Engineer: How does a small protein grip a surface where lysines and arginines surround a few hydrophobic side chains and exposed backbone groups? This one belongs to an NlpC/P60 domain-containing protein from Candidatus Gottesmanbacteria.

The target is: MVTIQQFIESYLKMKVLGYEFNCPYWSNKIKNKNEILRGFLDGKGDSESIRLKLEKLFSVEPNKAAILSDPEKFRKFAKRHNIGIDCSGLVYRILDNFANLSEIFPGGINKTNVKKLTAEEFCRRKKSAGEAQSGDLIRFNGGRHVALIVDTSKEFITYIHSSSRLTGVQGVHLGKINILDQDKDLDSQNWSEKTRTGESFGRKFFKPDRGDGVFRLKILS

The starting minibinder is: DELTIDASFFDNDQLKRFAPFFDIYNEFYRVFRRALRRARRGGASARDTRRTARELLKEFKERTSGRSSEDREISFDILAQIVSEALE

Structure prediction before any mutation:
């Protein structure tokens, strides 16, 4: 049995040959009109599989010491080898550890996307920061990005996500929302996380008028 | 400067169904990318950008017209991502 904190630590503080990194971001890409570029486990892998794949690659890497001592070189190495986890993959993996998501989402993790995870068929939308609780999803960017709430108090919401170009920090990491008004949605709160250009992440990407929100799986209600 | 289409908001089978539109997705990307670069240099907003985007959208609607309602929605979600990325 693994606690939620132990589970997310395996992604937040992944041990690769004694060095510690947050799990990199990866999503499959359209390579050309006939081909999808697929990463390791389609960017949907569990933390142990990703860790072991990286260790195997480093076992034959002549520059491993230089790469493992520099987080930016590590991130580029993982990207070059198409290794990491995408936003819906991370959320699915965490939720599936505590719920049987295969009974909700036909096709499992490989058929998962942000809009399905937050669809009205499977979730109830919450309208205020005060309603948020651990296990809730945050939908961003009109359904193009998702995070999972992992802790709440009267003063803060802590979420986890895997991201790349949307955030200053890349890969799996925590974000925090400072609650200013428990009765208002997350767009009225103070987001600590920044984008790549230093803007408030929440102000740029959390748009309730585009369907973004806090969503709770009905099976967890 | 390569086009990126993220699988996280739709699944890999959906991506495969829409890969044949990569050429027109790339054309949208380049049109908006060019427009943004011109705007950053202080150039006037280009009327030609709007005309070209409208013509591309017409072609895109024609190429997607035989698809299911769900697939058309996804095709426009992908387009929204591409335009958003180009204007980043």
């Amino acid at each position: 049995m693994v606690t939620i904190q132990q589970f997310i630590e395996s992604y937040l503080k992944m041990k690769v040959l004694g060095y510690e990194f947050n799990c990199p971001y990866w999503s499959n890409k359209i390579k050309n009109k006939n081909e999808i570029l697929r990463g390791f486990l389609d960017g949907k892998g569990d933390s142990e599989s990703i860790r072991l794949k990286l260790e195997k690659l480093f076992s034959v890497e002549p520059n491993k010491a230089a790469i493992l001592s520099d987080p930016e070189k590590f991130r580029k190495f993982a990207k070059r080898h198409n290794i990491g986890i995408d936003c819906s993959g991370l959320v699915y993996r965490i939720l599936d550890n505590f719920a049987n998501l295969s009974e909700i989402f036909p096709g499992g993790i490989n058929k998962t996307n942000v809009k399905k995870l937050t669809a009205e068929e499977f979730c109830r939308r919450k309208k205020s920061a005060g309603e948020a609780q651990s296990g809730d999803l945050i939908r961003f960017n009109g359904g193009r990005h998702v995070a999972l709430i992992v802790d709440t108090s009267k003063e803060f919401i802590t979420y986890i996500h895997s991201s790349s170009r949307l955030t200053g920090v890349q890969g799996v990491h925590l974000g925090k929302i400072n609650i200013l008004d428990q009765d208002k949605d997350l767009d009225s709160q103070n987001w600590s996380e920044k984008t790549r250009t230093g803007e408030s992440f929440g102000r740029k990407f959390f748009k309730p008028d585009r369907g973004d929100g806090v969503f709770r799986l009905k099976i967890l209600s | 400067d390569e086009l990126t289409i993220d699988a996280s908001f739709f699944d890999n089978d959906q991506l495969k169904r829409f890969a044949p539109f990569f050429d027109i997705y790339n054309e949208f990307y380049r049109v908006f990318r060019r427009a943004l670069r011109r705007a950053r240099r202080g150039g006037a907003s280009a009327r030609d950008t709007r005309r070209t985007a409208r013509e591309l959208l017409k072609e895109f609607k024609e190429r997607t017209s035989g698809r299911s309602s769900e697939d058309r929605e996804i095709s426009f979600d992908i387009l929204a991502q591409i335009v958003s990325e180009a204007l980043e």

Analyst: It must fit the hydrophobic patches without stranding polar groups. All structures and binding effects here, however plausible, are computed rather than measured.

Engineer: What about serine in place of the binder's Ala7, which lies against target Asn28, and tryptophan in place of Asn12, which hydrogen-bonds to target Asn28 and Asp42?

Analyst: That variant ranks lower than the start, with no reliable placement. Tryptophan may be too bulky, but either replacement could be responsible.

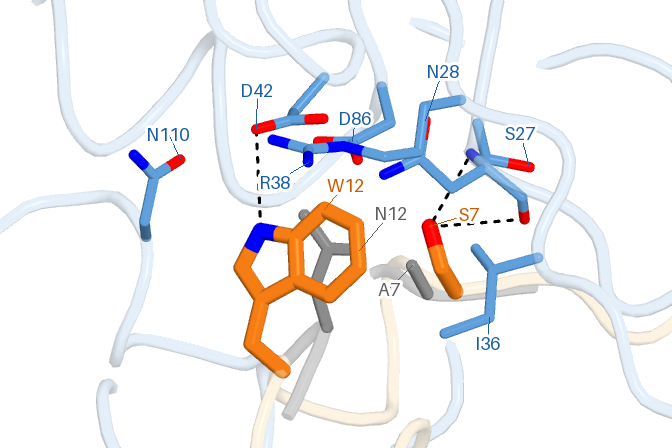
Trp12 and Ser7 near target Asn28 and Asp42, with old side chains gray, new ones orange and target residues blue. Throughout, dashed lines are the polar contacts of just the one model drawn; the text counts only contacts that most of the models share.

Engineer: Phe9 rests on target Val114 and Arg144, and Glu88 pairs with target Arg196. Suppose they become leucine and glutamine?

Analyst: The pair is predicted to destabilize the complex, and the pose is uncertain. Losing either the ring or the charge could matter.

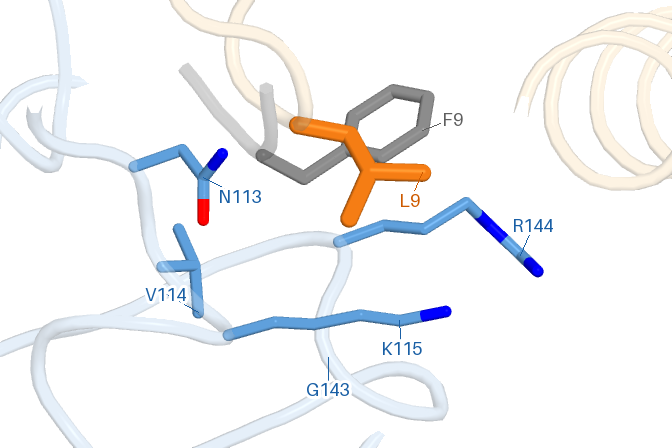
Leucine in place of Phe9, near target Val114 and Arg144.

Engineer: And valine in place of Ala7, asparagine in place of Gln14, and threonine in place of Phe18? Gln14 hydrogen-bonds to target Asn113, while Phe18 grazes target Ile30.

Analyst: This scores below the start. Without a trustworthy pose, the cause stays open.

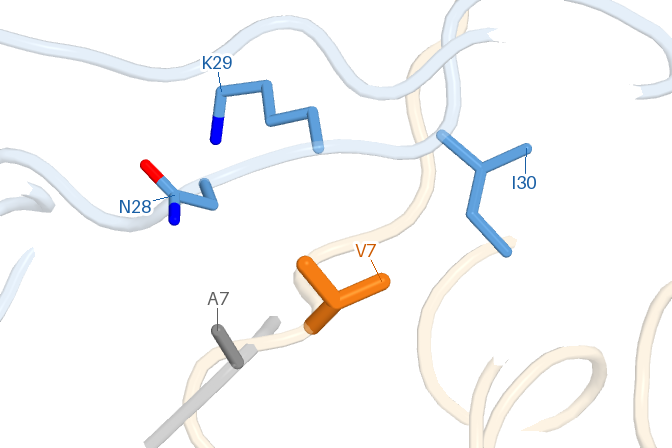
Valine in place of Ala7, beside target Asn28.

Engineer: What if arginine replaces Ile5, which sits on target Ile30, and tyrosine replaces Gln14?

Analyst: The modelled interaction gets weaker, and no clear arrangement emerges. A charge may suit that hydrophobic neighbor poorly.

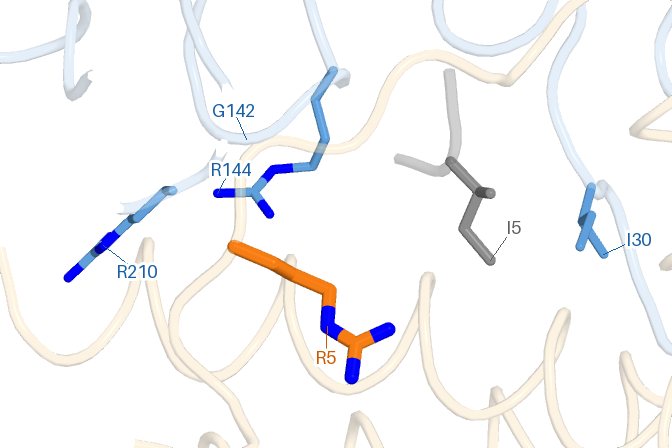
Arginine in place of Ile5, overlaid on the earlier pose near target Ile30 and Arg144.

Engineer: Consider leucine in place of Asn12, methionine in place of Phe18, and tyrosine in place of Phe22, which lies along target Ile30, Asn32 and Lys33.

Analyst: It ranks higher and becomes the running best. Leu12 trades hydrogen bonds for packing on target Arg38, Tyr22 adds target Lys31, and Met18 still only brushes Ile30. The added packing may help, though credit is shared.

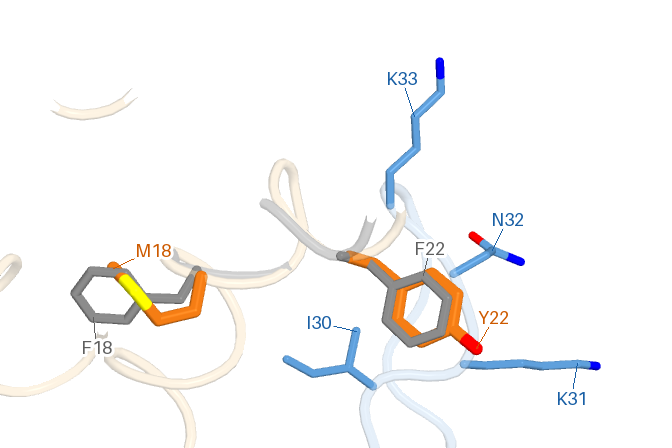
Tyrosine and methionine in place of Phe22 and Phe18, along target Ile30 to Lys33.

Engineer: Neither Phe21 nor Ser84 consistently touches the target. What happens with leucine and methionine, respectively?

Analyst: They are predicted to stabilize the complex, and both carry forward. Leu21 makes no lasting contact, and Met84 just reaches target Asn141 and Phe205. Binder Ile5 and Phe9 gain backbone hydrogen bonds to target Ile30 and Val114, so the benefit may be indirect.

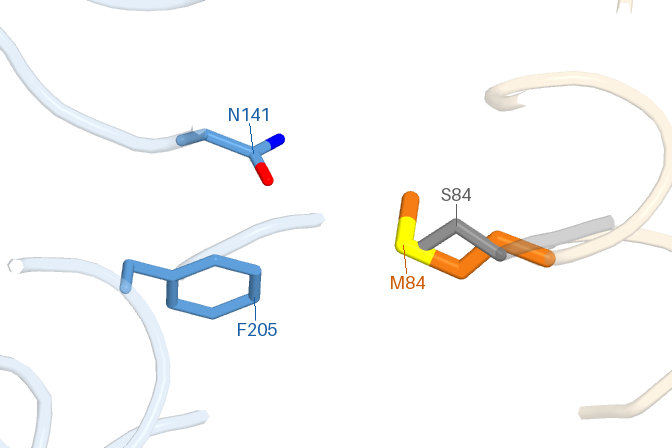
Methionine in place of Ser84, near target Asn141 and Phe205.

Engineer: How about arginine in place of Gln14, the partner of target Asn113, and proline in place of Leu15, which contacts target Asn28, Ile30 and Ile36?

Analyst: It scores far below the running best, with its position unresolved. Proline may distort the first helix, and arginine brings positive charge toward a lysine-rich surface.

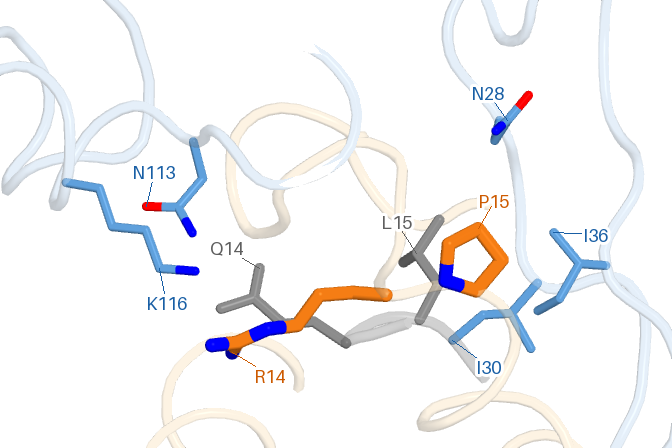
Pro15 and Arg14, overlaid on the earlier pose near target Ile30, Ile36 and Asn113.

Engineer: Take isoleucine in place of Thr4, threonine in place of Asp11, and glutamine in place of Leu12. On the target, Thr4 touches Lys29, Asp11 meets Lys111 and Lys116, and Leu12 meets Ile36 and Arg38.

Analyst: The modelled interaction gets much weaker. Ile4 keeps its contact and Gln12 hydrogen-bonds to Arg38, but Thr11 loses the Lys116 salt bridge, and binder Phe9 loses its backbone bond to Val114. The new polar contact apparently cannot compensate.

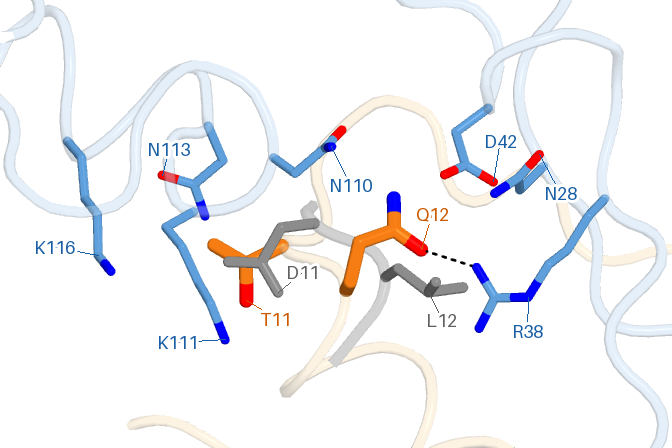
Glutamine and threonine in place of Leu12 and Asp11, near target Arg38, Lys111 and Lys116.

Engineer: Asp77 forms a salt bridge with target Lys115, and Met84 skims target Phe205. What do tryptophan at 77 and tyrosine at 84 do?

Analyst: They rank lower. Trp77 lies against target Lys115 and Arg144, Tyr84 finds no stable partner, and binder Phe9 leaves target Val114. The packing seems a poor exchange for the charge pair and that anchor.

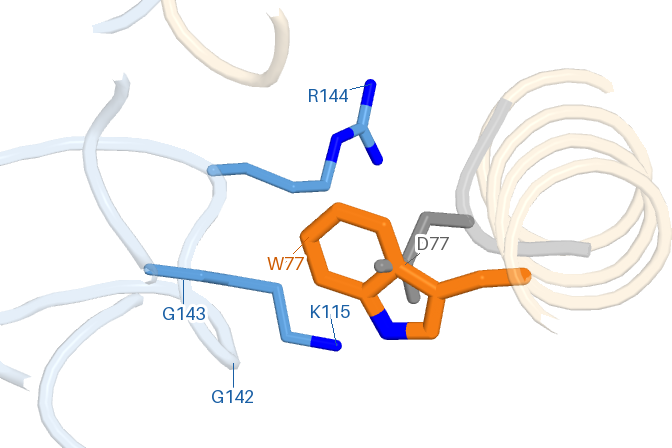
Tryptophan in place of Asp77, near target Lys115 and Arg144.

Engineer: And histidine in place of Thr4, beside target Lys29, with glutamate in place of Ala19, against target Lys33?

Analyst: This is predicted to destabilize the complex greatly, leaving no dependable pose. Despite the nearby lysine, position 19 may lack room for glutamate.

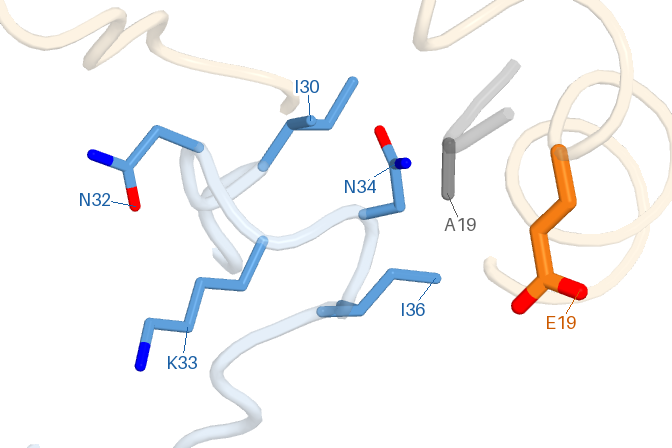
Glutamate in place of Ala19, near target Lys33 and Ile36.

Engineer: Suppose leucine replaces Ile5, on target Ile30, and arginine replaces Leu12, on target Ile36 and Arg38?

Analyst: That ranks far lower. Leu5 preserves its contacts. Arg12 pairs with target Asp42 but sits close to the likewise positive Arg38, and binder Phe9's backbone bond disappears. Repulsion may outweigh the salt bridge.

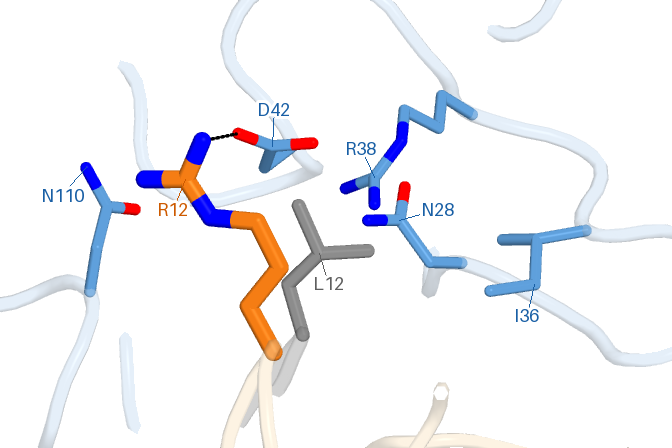
Arginine in place of Leu12, near target Arg38 and Asp42.

Engineer: What about alanine in place of Gln14, still bonded to target Asn113, and threonine in place of Leu15, against target Asn28, Ile30 and Ile36?

Analyst: The modelled interaction gets much stronger, making this the running best. Ala14 has no regular partner, while Thr15 keeps both isoleucines but releases Asn28. Binder Ala7 now packs and forms a backbone bond there, so the smaller threonine may let the loop settle.

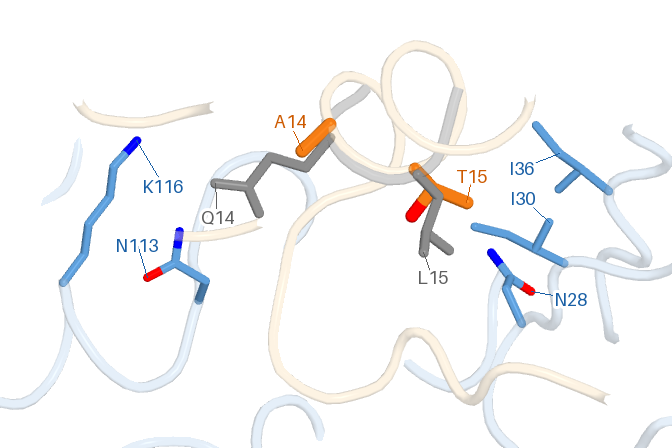
Threonine and alanine in place of Leu15 and Gln14, near target Asn28, Ile30, Ile36 and Asn113.

Engineer: And isoleucine in place of Thr4, on target Lys29, with glutamine back in place of the unengaged Ala14?

Analyst: It scores about level, so the running best stays. Ile4 adds target Lys31, and Gln14 regains Asn113. Unless their effects cancel, that hydrogen bond matters little, which points to Thr15 for the preceding gain.

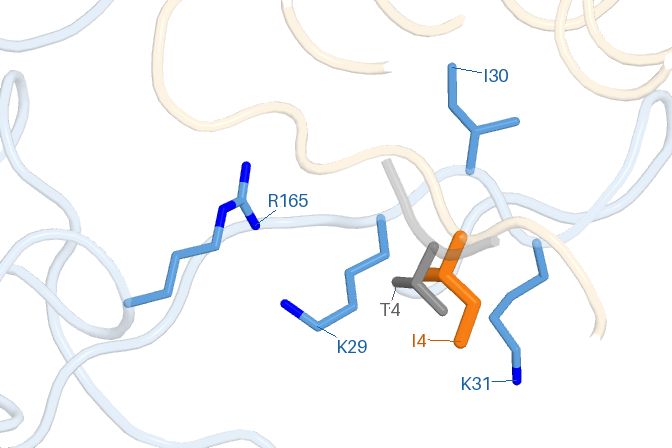
Isoleucine in place of Thr4, near target Lys29 and Lys31.

Engineer: Gly42 has no consistent target contact, and Ala80 lightly touches target Arg144. What if they become arginine and glycine?

Analyst: The variant scores below the running best. The contacts at those positions hardly change and do not explain it, though glycine might loosen the third helix.

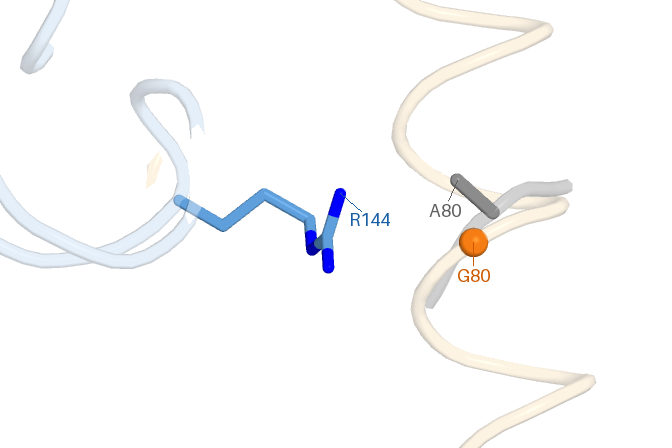
Glycine in place of Ala80, near target Arg144.

Engineer: Consider valine in place of Tyr22, which covers target Ile30, Lys31 and Asn32, threonine in place of Ala80, and arginine in place of Glu88, now without a partner.

Analyst: Together they rank far lower, with no credible docking arrangement. Valine probably covers less of that strand, though the replacements cannot be separated.

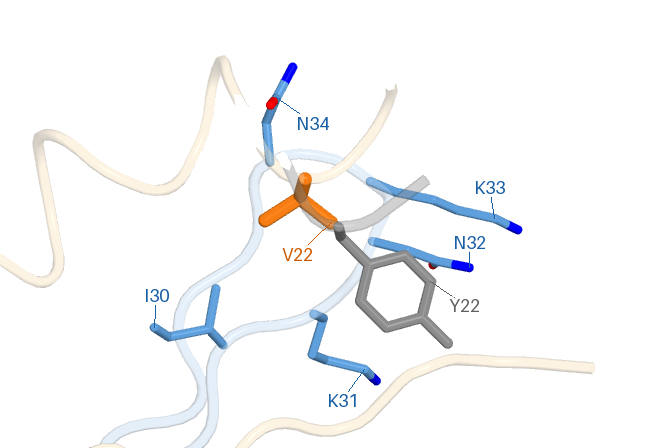
Valine in place of Tyr22, beside target Ile30 to Asn32.

Engineer: How about phenylalanine in place of both Ile5, on target Ile30, and Leu12, on target Arg38?

Analyst: The pair is predicted to destabilize the complex severely, and the placement is doubtful. One or both rings may be too large.

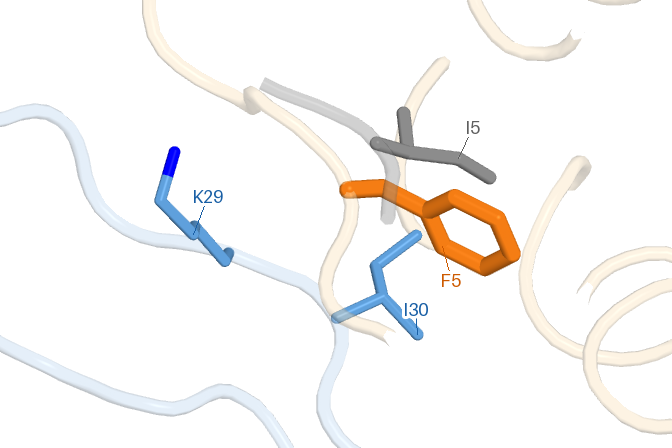
Phenylalanine in place of Ile5, near target Lys29 and Ile30.

Engineer: And lysine in place of Phe9, on target Val114 and Arg144, with glutamine in place of the unpaired Glu88?

Analyst: This scores far below the running best. Lys9 loses Val114 and puts a positive charge beside Arg144. Since position 88 has no steady contact either way, lysine is the likelier cause.

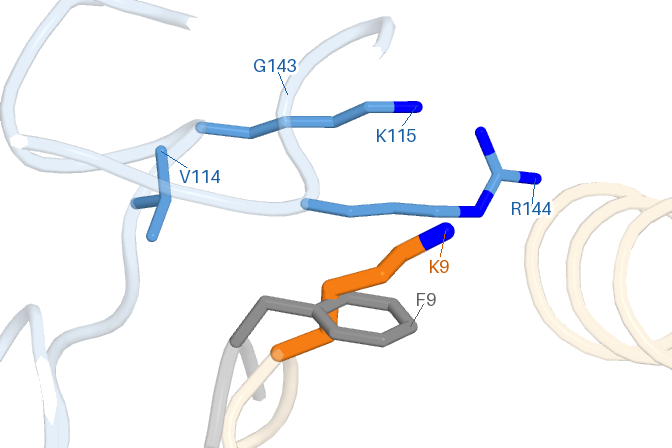
Lysine in place of Phe9, near target Val114 and Arg144.

Engineer: Which design comes out best overall?

Analyst: The one carrying Leu12, Ala14, Thr15, Met18, Leu21, Tyr22 and Met84. It ranks far higher than the start, with a confidently predicted interface.

Its sequence is: DELTIDASFFDLDATKRMAPLYDIYNEFYRVFRRALRRARRGGASARDTRRTARELLKEFKERTSGRSSEDREISFDILAQIVMEALE

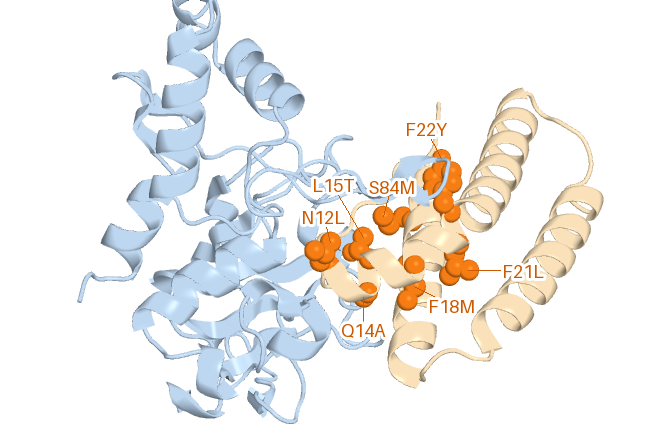
The final complex, with the target pale blue, the binder pale orange and replaced side chains as orange spheres.

Engineer: So what does this target want from a binder?

Analyst: The predictions favor a loop whose Ile5, Ala7 and Phe9 form backbone bonds to target Ile30, Asn28 and Val114, with the aromatic ring at 9 against Val114 and Arg144. Along the first helix, they favor leucine at 12 against target Arg38, compact residues at 15 and 19 against target Ile36, and an aromatic at 22 over target Ile30 to Asn32. Binder Asp13, Glu70, Glu73, Asp77 and Glu85 supply negative charge for the target's lysines and Arg165, while Met84 meets target Phe205.

They disfavor positive charge at 5, 9 or 12, large rings at 5 or 12, and proline or glycine within the helices. These replacements all come in combinations, so each individual preference remains an inference.